# Editing a minibinder against a YhcG N-terminal domain-containing protein

The target is a YhcG N-terminal domain-containing protein from Bacteroidota.

Target sequence: MGEINHILFQEVSQIIEQGKKQVVAQVNTTLTLVYWQVGFRINADILNNERATYGKEVVSQLAKALSEKYGKSFGVSNLRRMMQFADVFSDFQIVAPVARQLSWYCFIILMPINRIVERT

Starting binder: MPNLTKKEAKGLLLILIMRGTSGDASPEELKAIKKMVRAVGKQFKELVKNSDDPDDKDVLKQVEEFLN

Predicted structure:
Amino acid sequence: MGEINHILFQEVSQIIEQGKKQVVAQVNTTLTLVYWQVGFRINADILNNERATYGKEVVSQLAKALSEKYGKSFGVSNLRRMMQFADVFSDFQIVAPVARQLSWYCFIILMPINRIVERT
Amino acid sequence: MPNLTKKEAKGLLLILIMRGTSGDASPEELKAIKKMVRAVGKQFKELVKNSDDPDDKDVLKQVEEFLN
């Protein structure tokens, strides 16, 4: 009973884990696109303003408000990284497939590999 | 680790560092993030070995600061 069910347990477990990977990959894809859109919108706002200090002012002001509402993900350093990320992939049509690929790499590392790697 | 382009590696490092500094990562997730940043960072360093682009150097500095 138990030994034969060992193979069934492995196959059913793989189905479950594959489903979990898909859910996490989708969340990561969405979050990556949010980060890109935030960075892109901030970059566009700065480009439309001619004052030399405006970019520093707007990022600082946004980070204070956004971090209070949404948490540490939207502090000054991460907002600047979102802006960098949007500069790397300057076309939204290109970023969508890249976001899925990058999120899949993050998913592979963070969920099932993390459980395997942390057995020690 | 797949062979990444420079853009893919840079983008992935920025995403991983953002996730690692969010405060929402568990110790186990942070350890996995650091392992990935280390691996991708090594590949990125090779890809930009001869680059004079300040942005490439800035990303390398962010990697070093994140990993300590």

All structures and effects on binding described here are computed predictions, not laboratory measurements.

## 1. K10H and L16Q

Both edits sit in the binder's first helix, where K10 rests against target V88 and L16 against target C106. For this pair, the model expects binding to fall, so the starting sequence remains the working design.

H10 still reaches V88, but Q16 only grazes C106. Binder K7 gains a hydrogen bond to the V88 backbone, while binder D55 loses one to target Q84. Giving up leucine's hydrophobic contact is a plausible cost, though neither edit is tested alone.

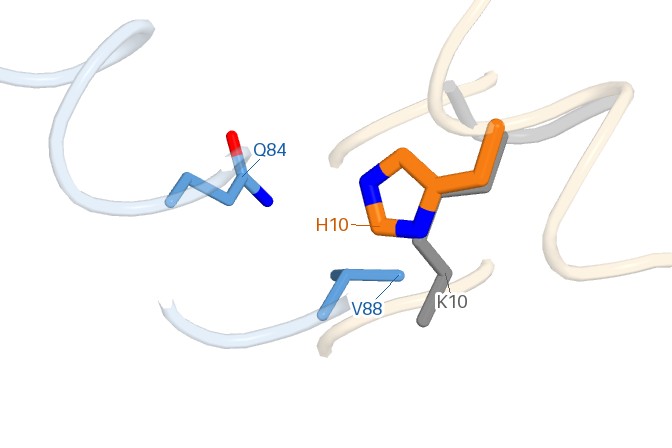
K10H beside target Q84 and V88, with the old side chain in gray, the new one in orange and target residues in blue. The close-ups each come from a single predicted structure, whose polar contacts are dashed; a bond that most other predictions lack is treated as absent in the text.

## 2. L14F and D24E

Binder L14, in the first helix, nestles against target R81, Q84 and F85, while binder D24 brushes target S73 from a loop. Think of this mutant as a predicted downgrade to binding. Neither edit is kept.

F14 loses the contact with R81, E24 finds no lasting partner, and the bond from binder D55 to Q84 disappears. A rigid aromatic ring may fit this spot less well than leucine, although the loop edit could contribute.

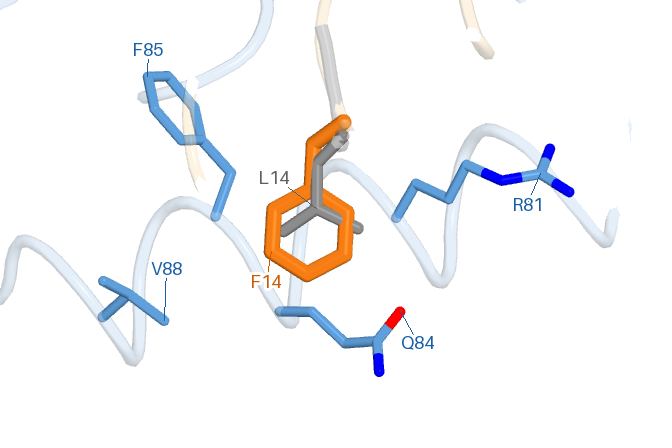
L14F among target R81, Q84, F85 and V88.

## 3. K10E and E29R

This mutant reverses two binder charges: K10, which lies on target V88, and second-helix E29, which skims target L110. Predicted binding after the swap: about unchanged, tentatively. The working design stays as it is.

E10 keeps the V88 contact, perhaps through the carbon stretch of its side chain, and R29 has no stable contact. Binder D55 again loses its bond to target Q84, so that loss alone is a poor explanation for the earlier declines.

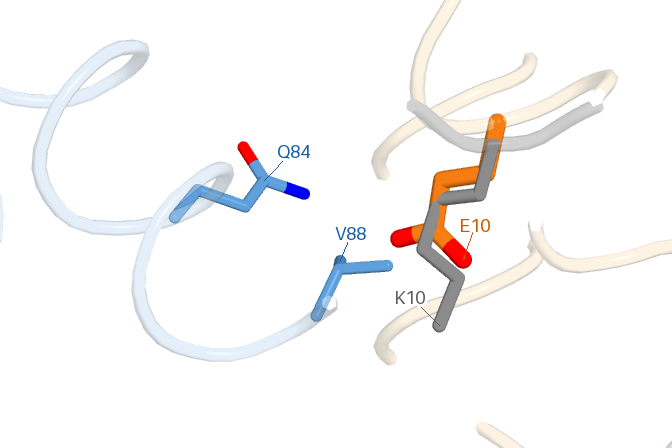
K10E near target Q84 and V88.

## 4. L14D

Aspartate replaces the binder leucine that meets target R81, Q84 and F85. For L14D, the model expects binding to fall sharply, and leucine stays.

The binder can no longer be placed with confidence, leaving no new contacts to interpret. Aspartate is short and costly to strip of water, so it probably cannot replace leucine's packing, even with the positive R81 nearby.

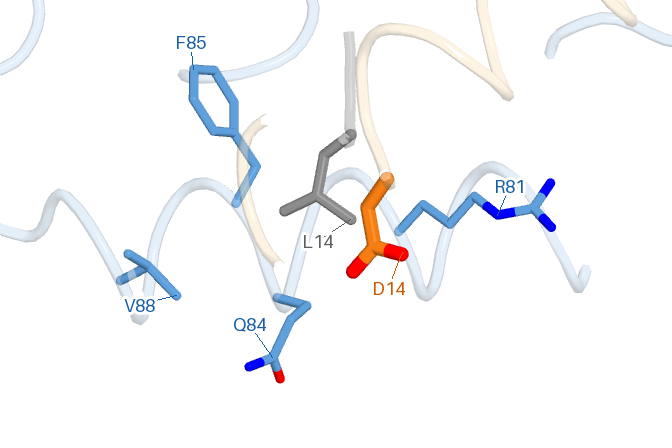
L14D with target R81, Q84, F85 and V88.

## 5. K10R

Binder K10, the neighbor of target V88, now changes shape while keeping its positive charge. Think of K10R as a large downgrade to modelled binding. It is dropped.

No reliable arrangement of the complex emerges. Arginine's broad tip might be hard to accommodate, but the contacts do not explain why it fares so much worse than the mutant carrying glutamate here.

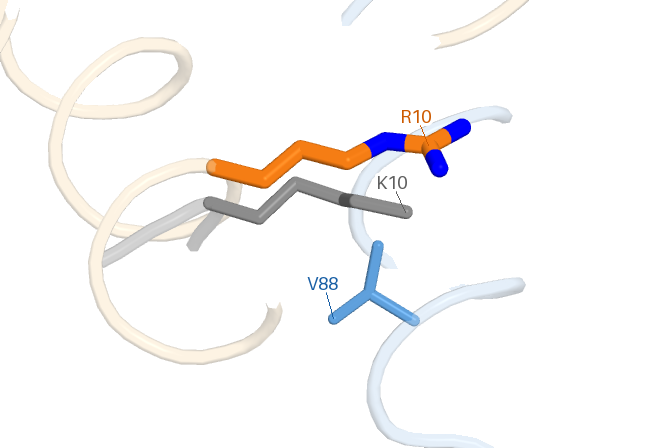
K10R next to target V88.

## 6. R19K and E28R

Binder R19, late in the first helix, hydrogen bonds to target N28. Binder E28, in the second helix, has no regular partner on the target. Expected binding after both edits: roughly the same. Neither is carried forward.

K19 preserves the bond to N28, and R28 stays disengaged. Lysine is also a long, positive hydrogen bond donor, which likely lets it stand in for arginine.

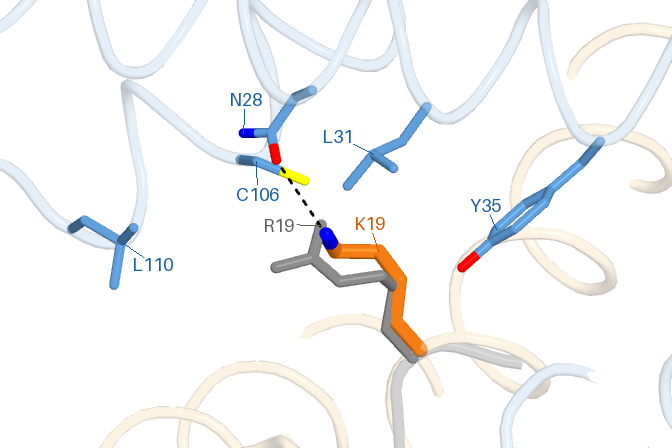
R19K amid target N28, L31, Y35, C106 and L110.

## 7. R19V and K31M

Valine replaces binder R19, the partner of target N28, and methionine replaces second-helix K31, which makes no consistent target contact. The model expects binding to drop steeply, so both edits are discarded.

The predicted placement is too uncertain to read. Valine's short side chain cannot donate a hydrogen bond, and its branching suits helices less well. That makes R19V the likelier cause, without clearing K31M.

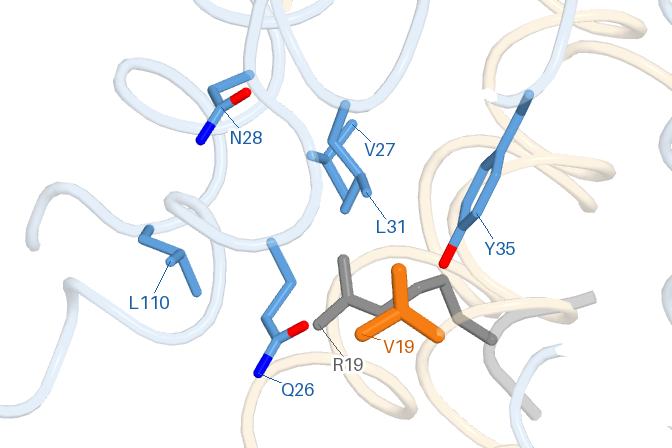
R19V with target Q26, V27, N28, L31, Y35 and L110.

## 8. I15E and M18E

In the binder's first helix, I15 touches target T32, F85 and L102. Binder M18 lies among target Y35, N78, R81 and M82, and its backbone hydrogen bonds to N78. Think of the two glutamates as a major downgrade to predicted binding. The working design is unchanged.

The model finds no convincing way to dock this mutant. Burying negative charge against so many nonpolar groups is probably expensive, though each edit's share is unknown.

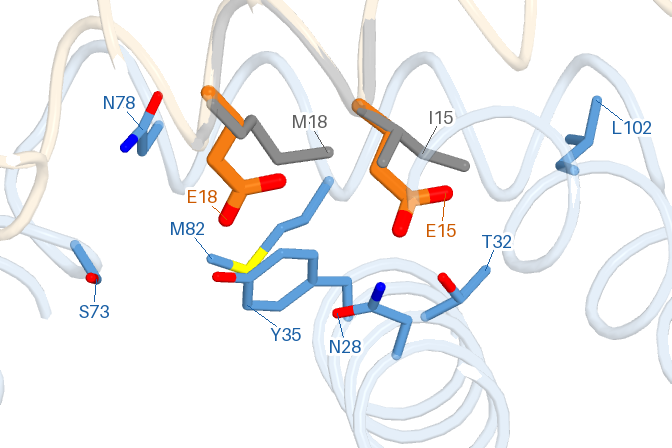
I15E and M18E laid onto the earlier design's pose, near target T32, Y35, N78, M82 and L102.

## 9. V59A

Binder V59, in the third helix, makes only glancing contact with target Q84. Computed binding after trimming it to alanine: reduced, tentatively. Valine is retained.

A59 has no persistent target contact, and binder D55 loses its bond to Q84. Since that bond also vanishes in a neutral mutant, the contacts explain little. Valine may instead help hold the third helix in place.

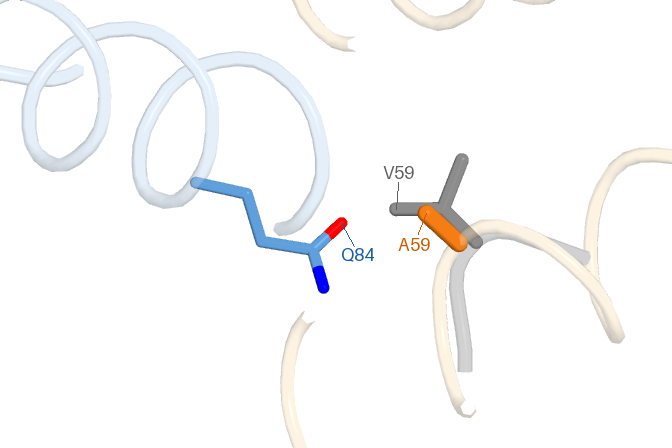
V59A beside target Q84.

## 10. R19M

Binder R19, the hydrogen bond donor to target N28, becomes a long but uncharged methionine. For R19M, the model expects binding to fall, and arginine stays.

M19 only brushes target N28 and C106. Together with the lysine and valine mutants, this suggests that the position needs a polar or positive tip as well as reach.

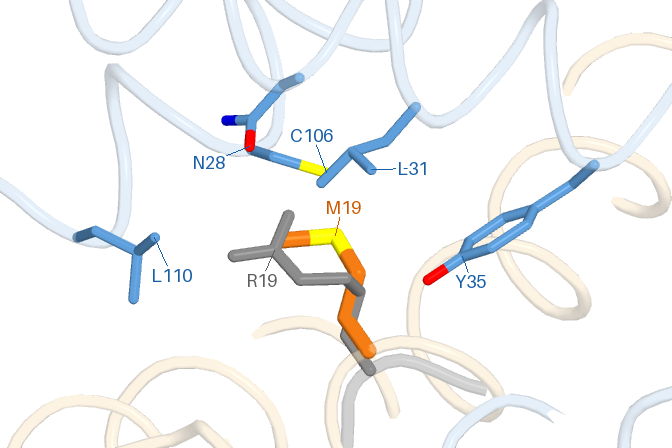
R19M among target N28, L31, Y35, C106 and L110.

## 11. I17M

Binder I17 leans on target R81 from the first helix. Think of I17M as an upgrade to predicted binding. It joins the working design.

M17 still lies against R81. The contacts change one helical turn away, where binder T21 gains a hydrogen bond to R81 and trades its bond to target N78 for simple packing. Flexible, unbranched methionine may let R81 settle closer to T21.

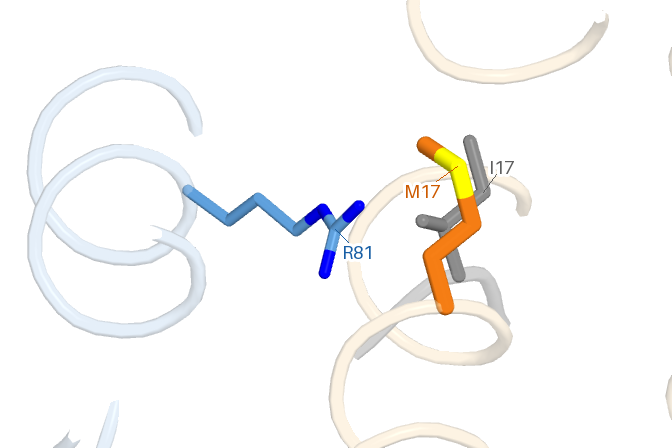
I17M against target R81.

## 12. K7R and D55N

Binder K7, early in the first helix, touches target V88 and F89, and third-helix D55 hydrogen bonds to target Q84. Modelled binding after these edits: essentially unchanged. The working design keeps only I17M.

R7 holds its contacts and adds a hydrogen bond to the V88 backbone. N55 hardly reaches Q84, and binder I15 slips off target L102. The gains and losses may cancel, or each may matter little.

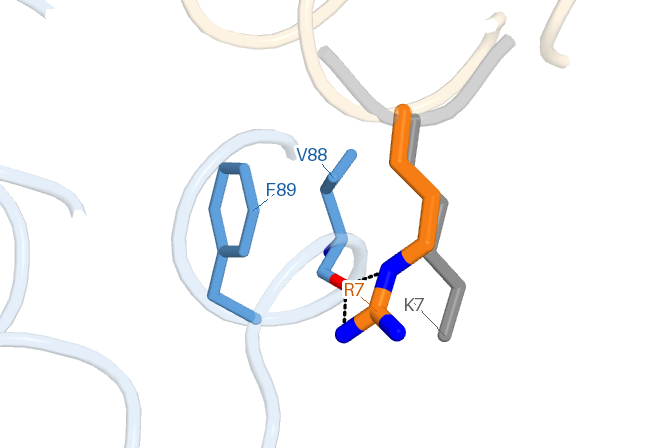
K7R alongside target V88 and F89.

## 13. Q62Y

From the third helix, binder Q62 hydrogen bonds to target R81 and Q84. For Q62Y, the model expects binding to fall a long way, so glutamine remains.

There is no trustworthy structure to inspect. Glutamine's amide can both accept and donate hydrogen bonds, and a bulky tyrosine probably cannot put its hydroxyl where it would serve the same partners.

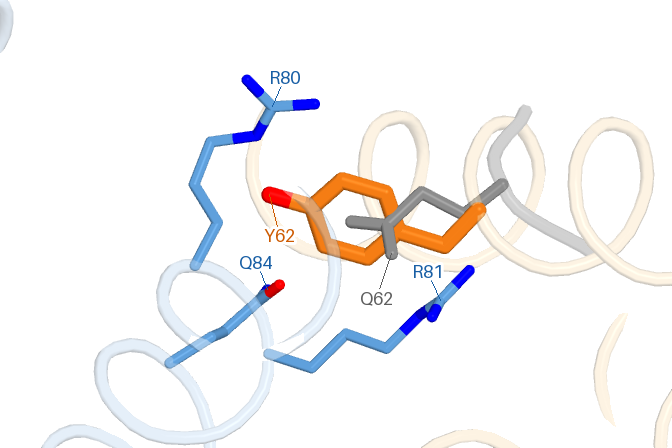
Q62Y near target R80, R81 and Q84.

## 14. M18I and T21D

Binder M18 sits among target Y35, N78, R81 and M82. At the end of the same helix, T21 touches N78 and hydrogen bonds to R81. Think of this pair as a computed upgrade to binding. Both edits join I17M in the working design.

I18 keeps methionine's partners and the backbone bond to N78, while D21 forms a salt bridge with R81. The backbone of binder M17 also bonds to R81, and binder I15 and R19 now meet Y35, although I15 leaves target L102. Charge pairing and a more compact hydrophobic side chain could both help, but their effects cannot be separated here.

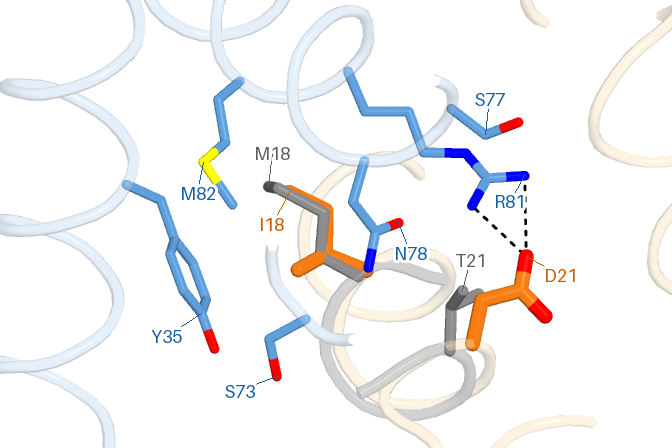
M18I and T21D with target Y35, S73, S77, N78, R81 and M82.

## 15. I18R

Arginine replaces the binder's new I18, in its niche among target Y35, N78, R81 and M82. Predicted binding after I18R: greatly reduced. Isoleucine stays.

The model cannot settle on a bound position. A long, positive side chain would probably crowd this site and repel R81.

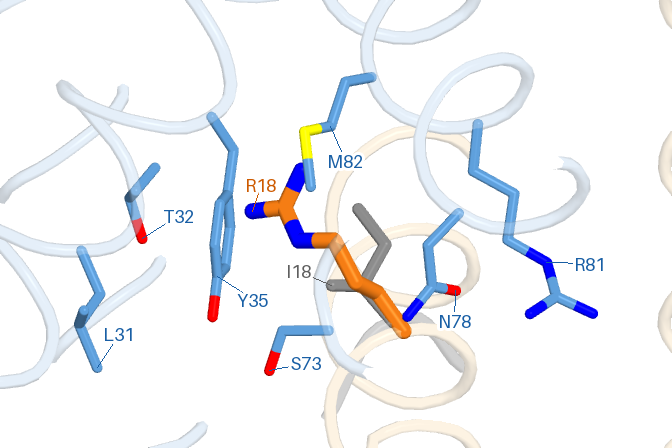
I18R laid onto the earlier design's pose, among target residues including Y35, N78, R81 and M82.

## 16. I15L and I18Q

Binder I15 now contacts target T32, Y35 and F85, while binder I18 contacts target Y35, N78, R81 and M82. For this mutant, the model expects binding to weaken greatly, and neither edit is kept.

L15 exchanges Y35 for target L102. Q18 holds on to N78 and R81 but loses Y35 and M82. Binder R19 also leaves Y35, binder M17 loses its backbone bond to R81, and binder A32 parts from target I109. Lost packing around Y35 is a likely cause. This fits the other mutants with polar residues at binder position 18, though I15L may share the blame.

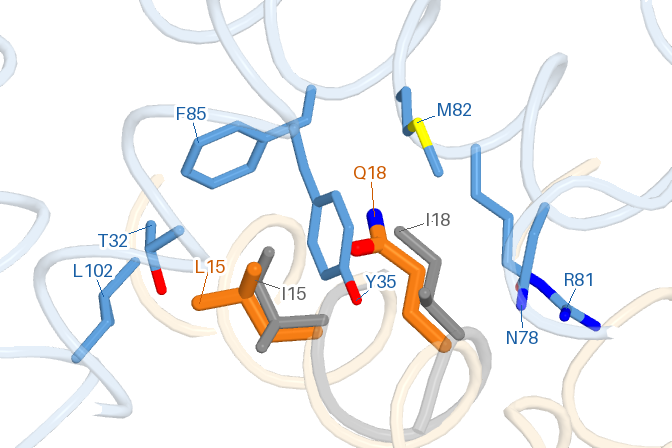
I18Q and I15L with target T32, Y35, N78, R81, M82, F85 and L102.

## 17. G11R

Binder G11, in the first helix, lies just within reach of target F85, F89 and L102. Think of G11R as a severe downgrade to expected binding. Glycine is retained.

R11 presses against target F85, F89 and V98. Binder S22 gains a backbone bond to target S73, and binder D58 a salt bridge with target R80. However, binder L4, K7 and E8 lose their respective contacts with target Y105, F89 and Q101. Arginine probably wedges the start of the helix away while putting charge in a hydrophobic patch, so new contacts need not mean a better fit.

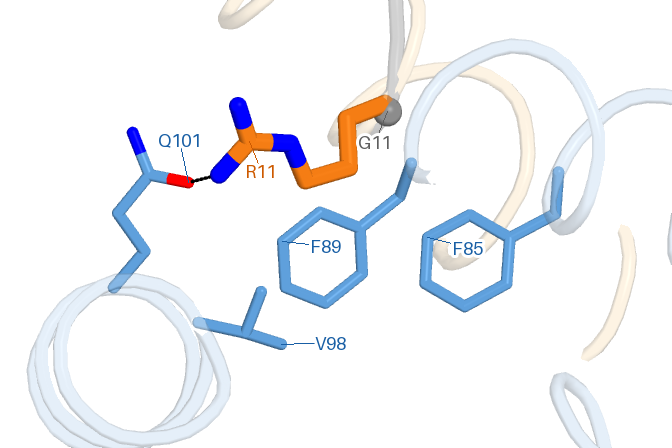
G11R among target F85, F89, V98 and Q101.

## The final design

The best design overall is mutant 14, carrying I17M, M18I and T21D. Its predicted binding is far better than that of the start, and the model is confident in its interface.

Final sequence: MPNLTKKEAKGLLLILMIRGDSGDASPEELKAIKKMVRAVGKQFKELVKNSDDPDDKDVLKQVEEFLN

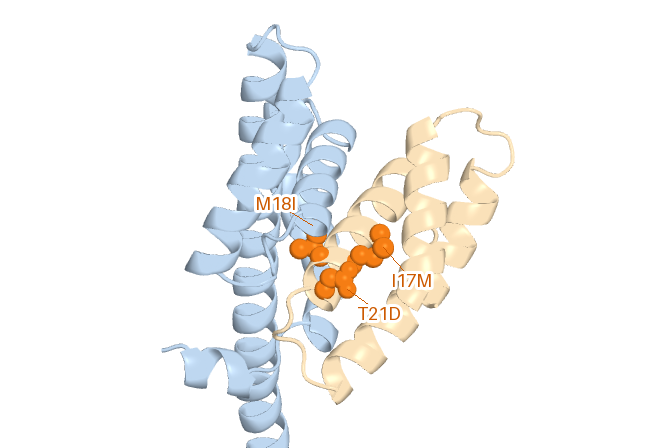
The whole final complex, with the target in pale blue, the binder in pale orange and side chains that differ from the start as orange spheres.

## What this target wants from a binder

The predictions favor a first helix with a closely fitting hydrophobic face: binder L14, I15 and I18 against the surface around target Y35, M82 and F85. Glycine at binder position 11 appears to leave room for that approach, and binder L16 covers target C106.

Around this core, they favor attention to target R81, with binder M17 lying against it, D21 pairing with its charge and Q62 bonding to both it and target Q84. The support for D21 comes only in combination with I18. Binder position 19 does best with a long, positive donor for target N28, either arginine or lysine.

The predictions argue against charged or polar residues on the hydrophobic face, arginine at binder positions 10 and 11, nonpolar replacements at 19, alanine at 59 and tyrosine at 62. They favor keeping the core snug and placing charge at its edge, where a target partner can meet it.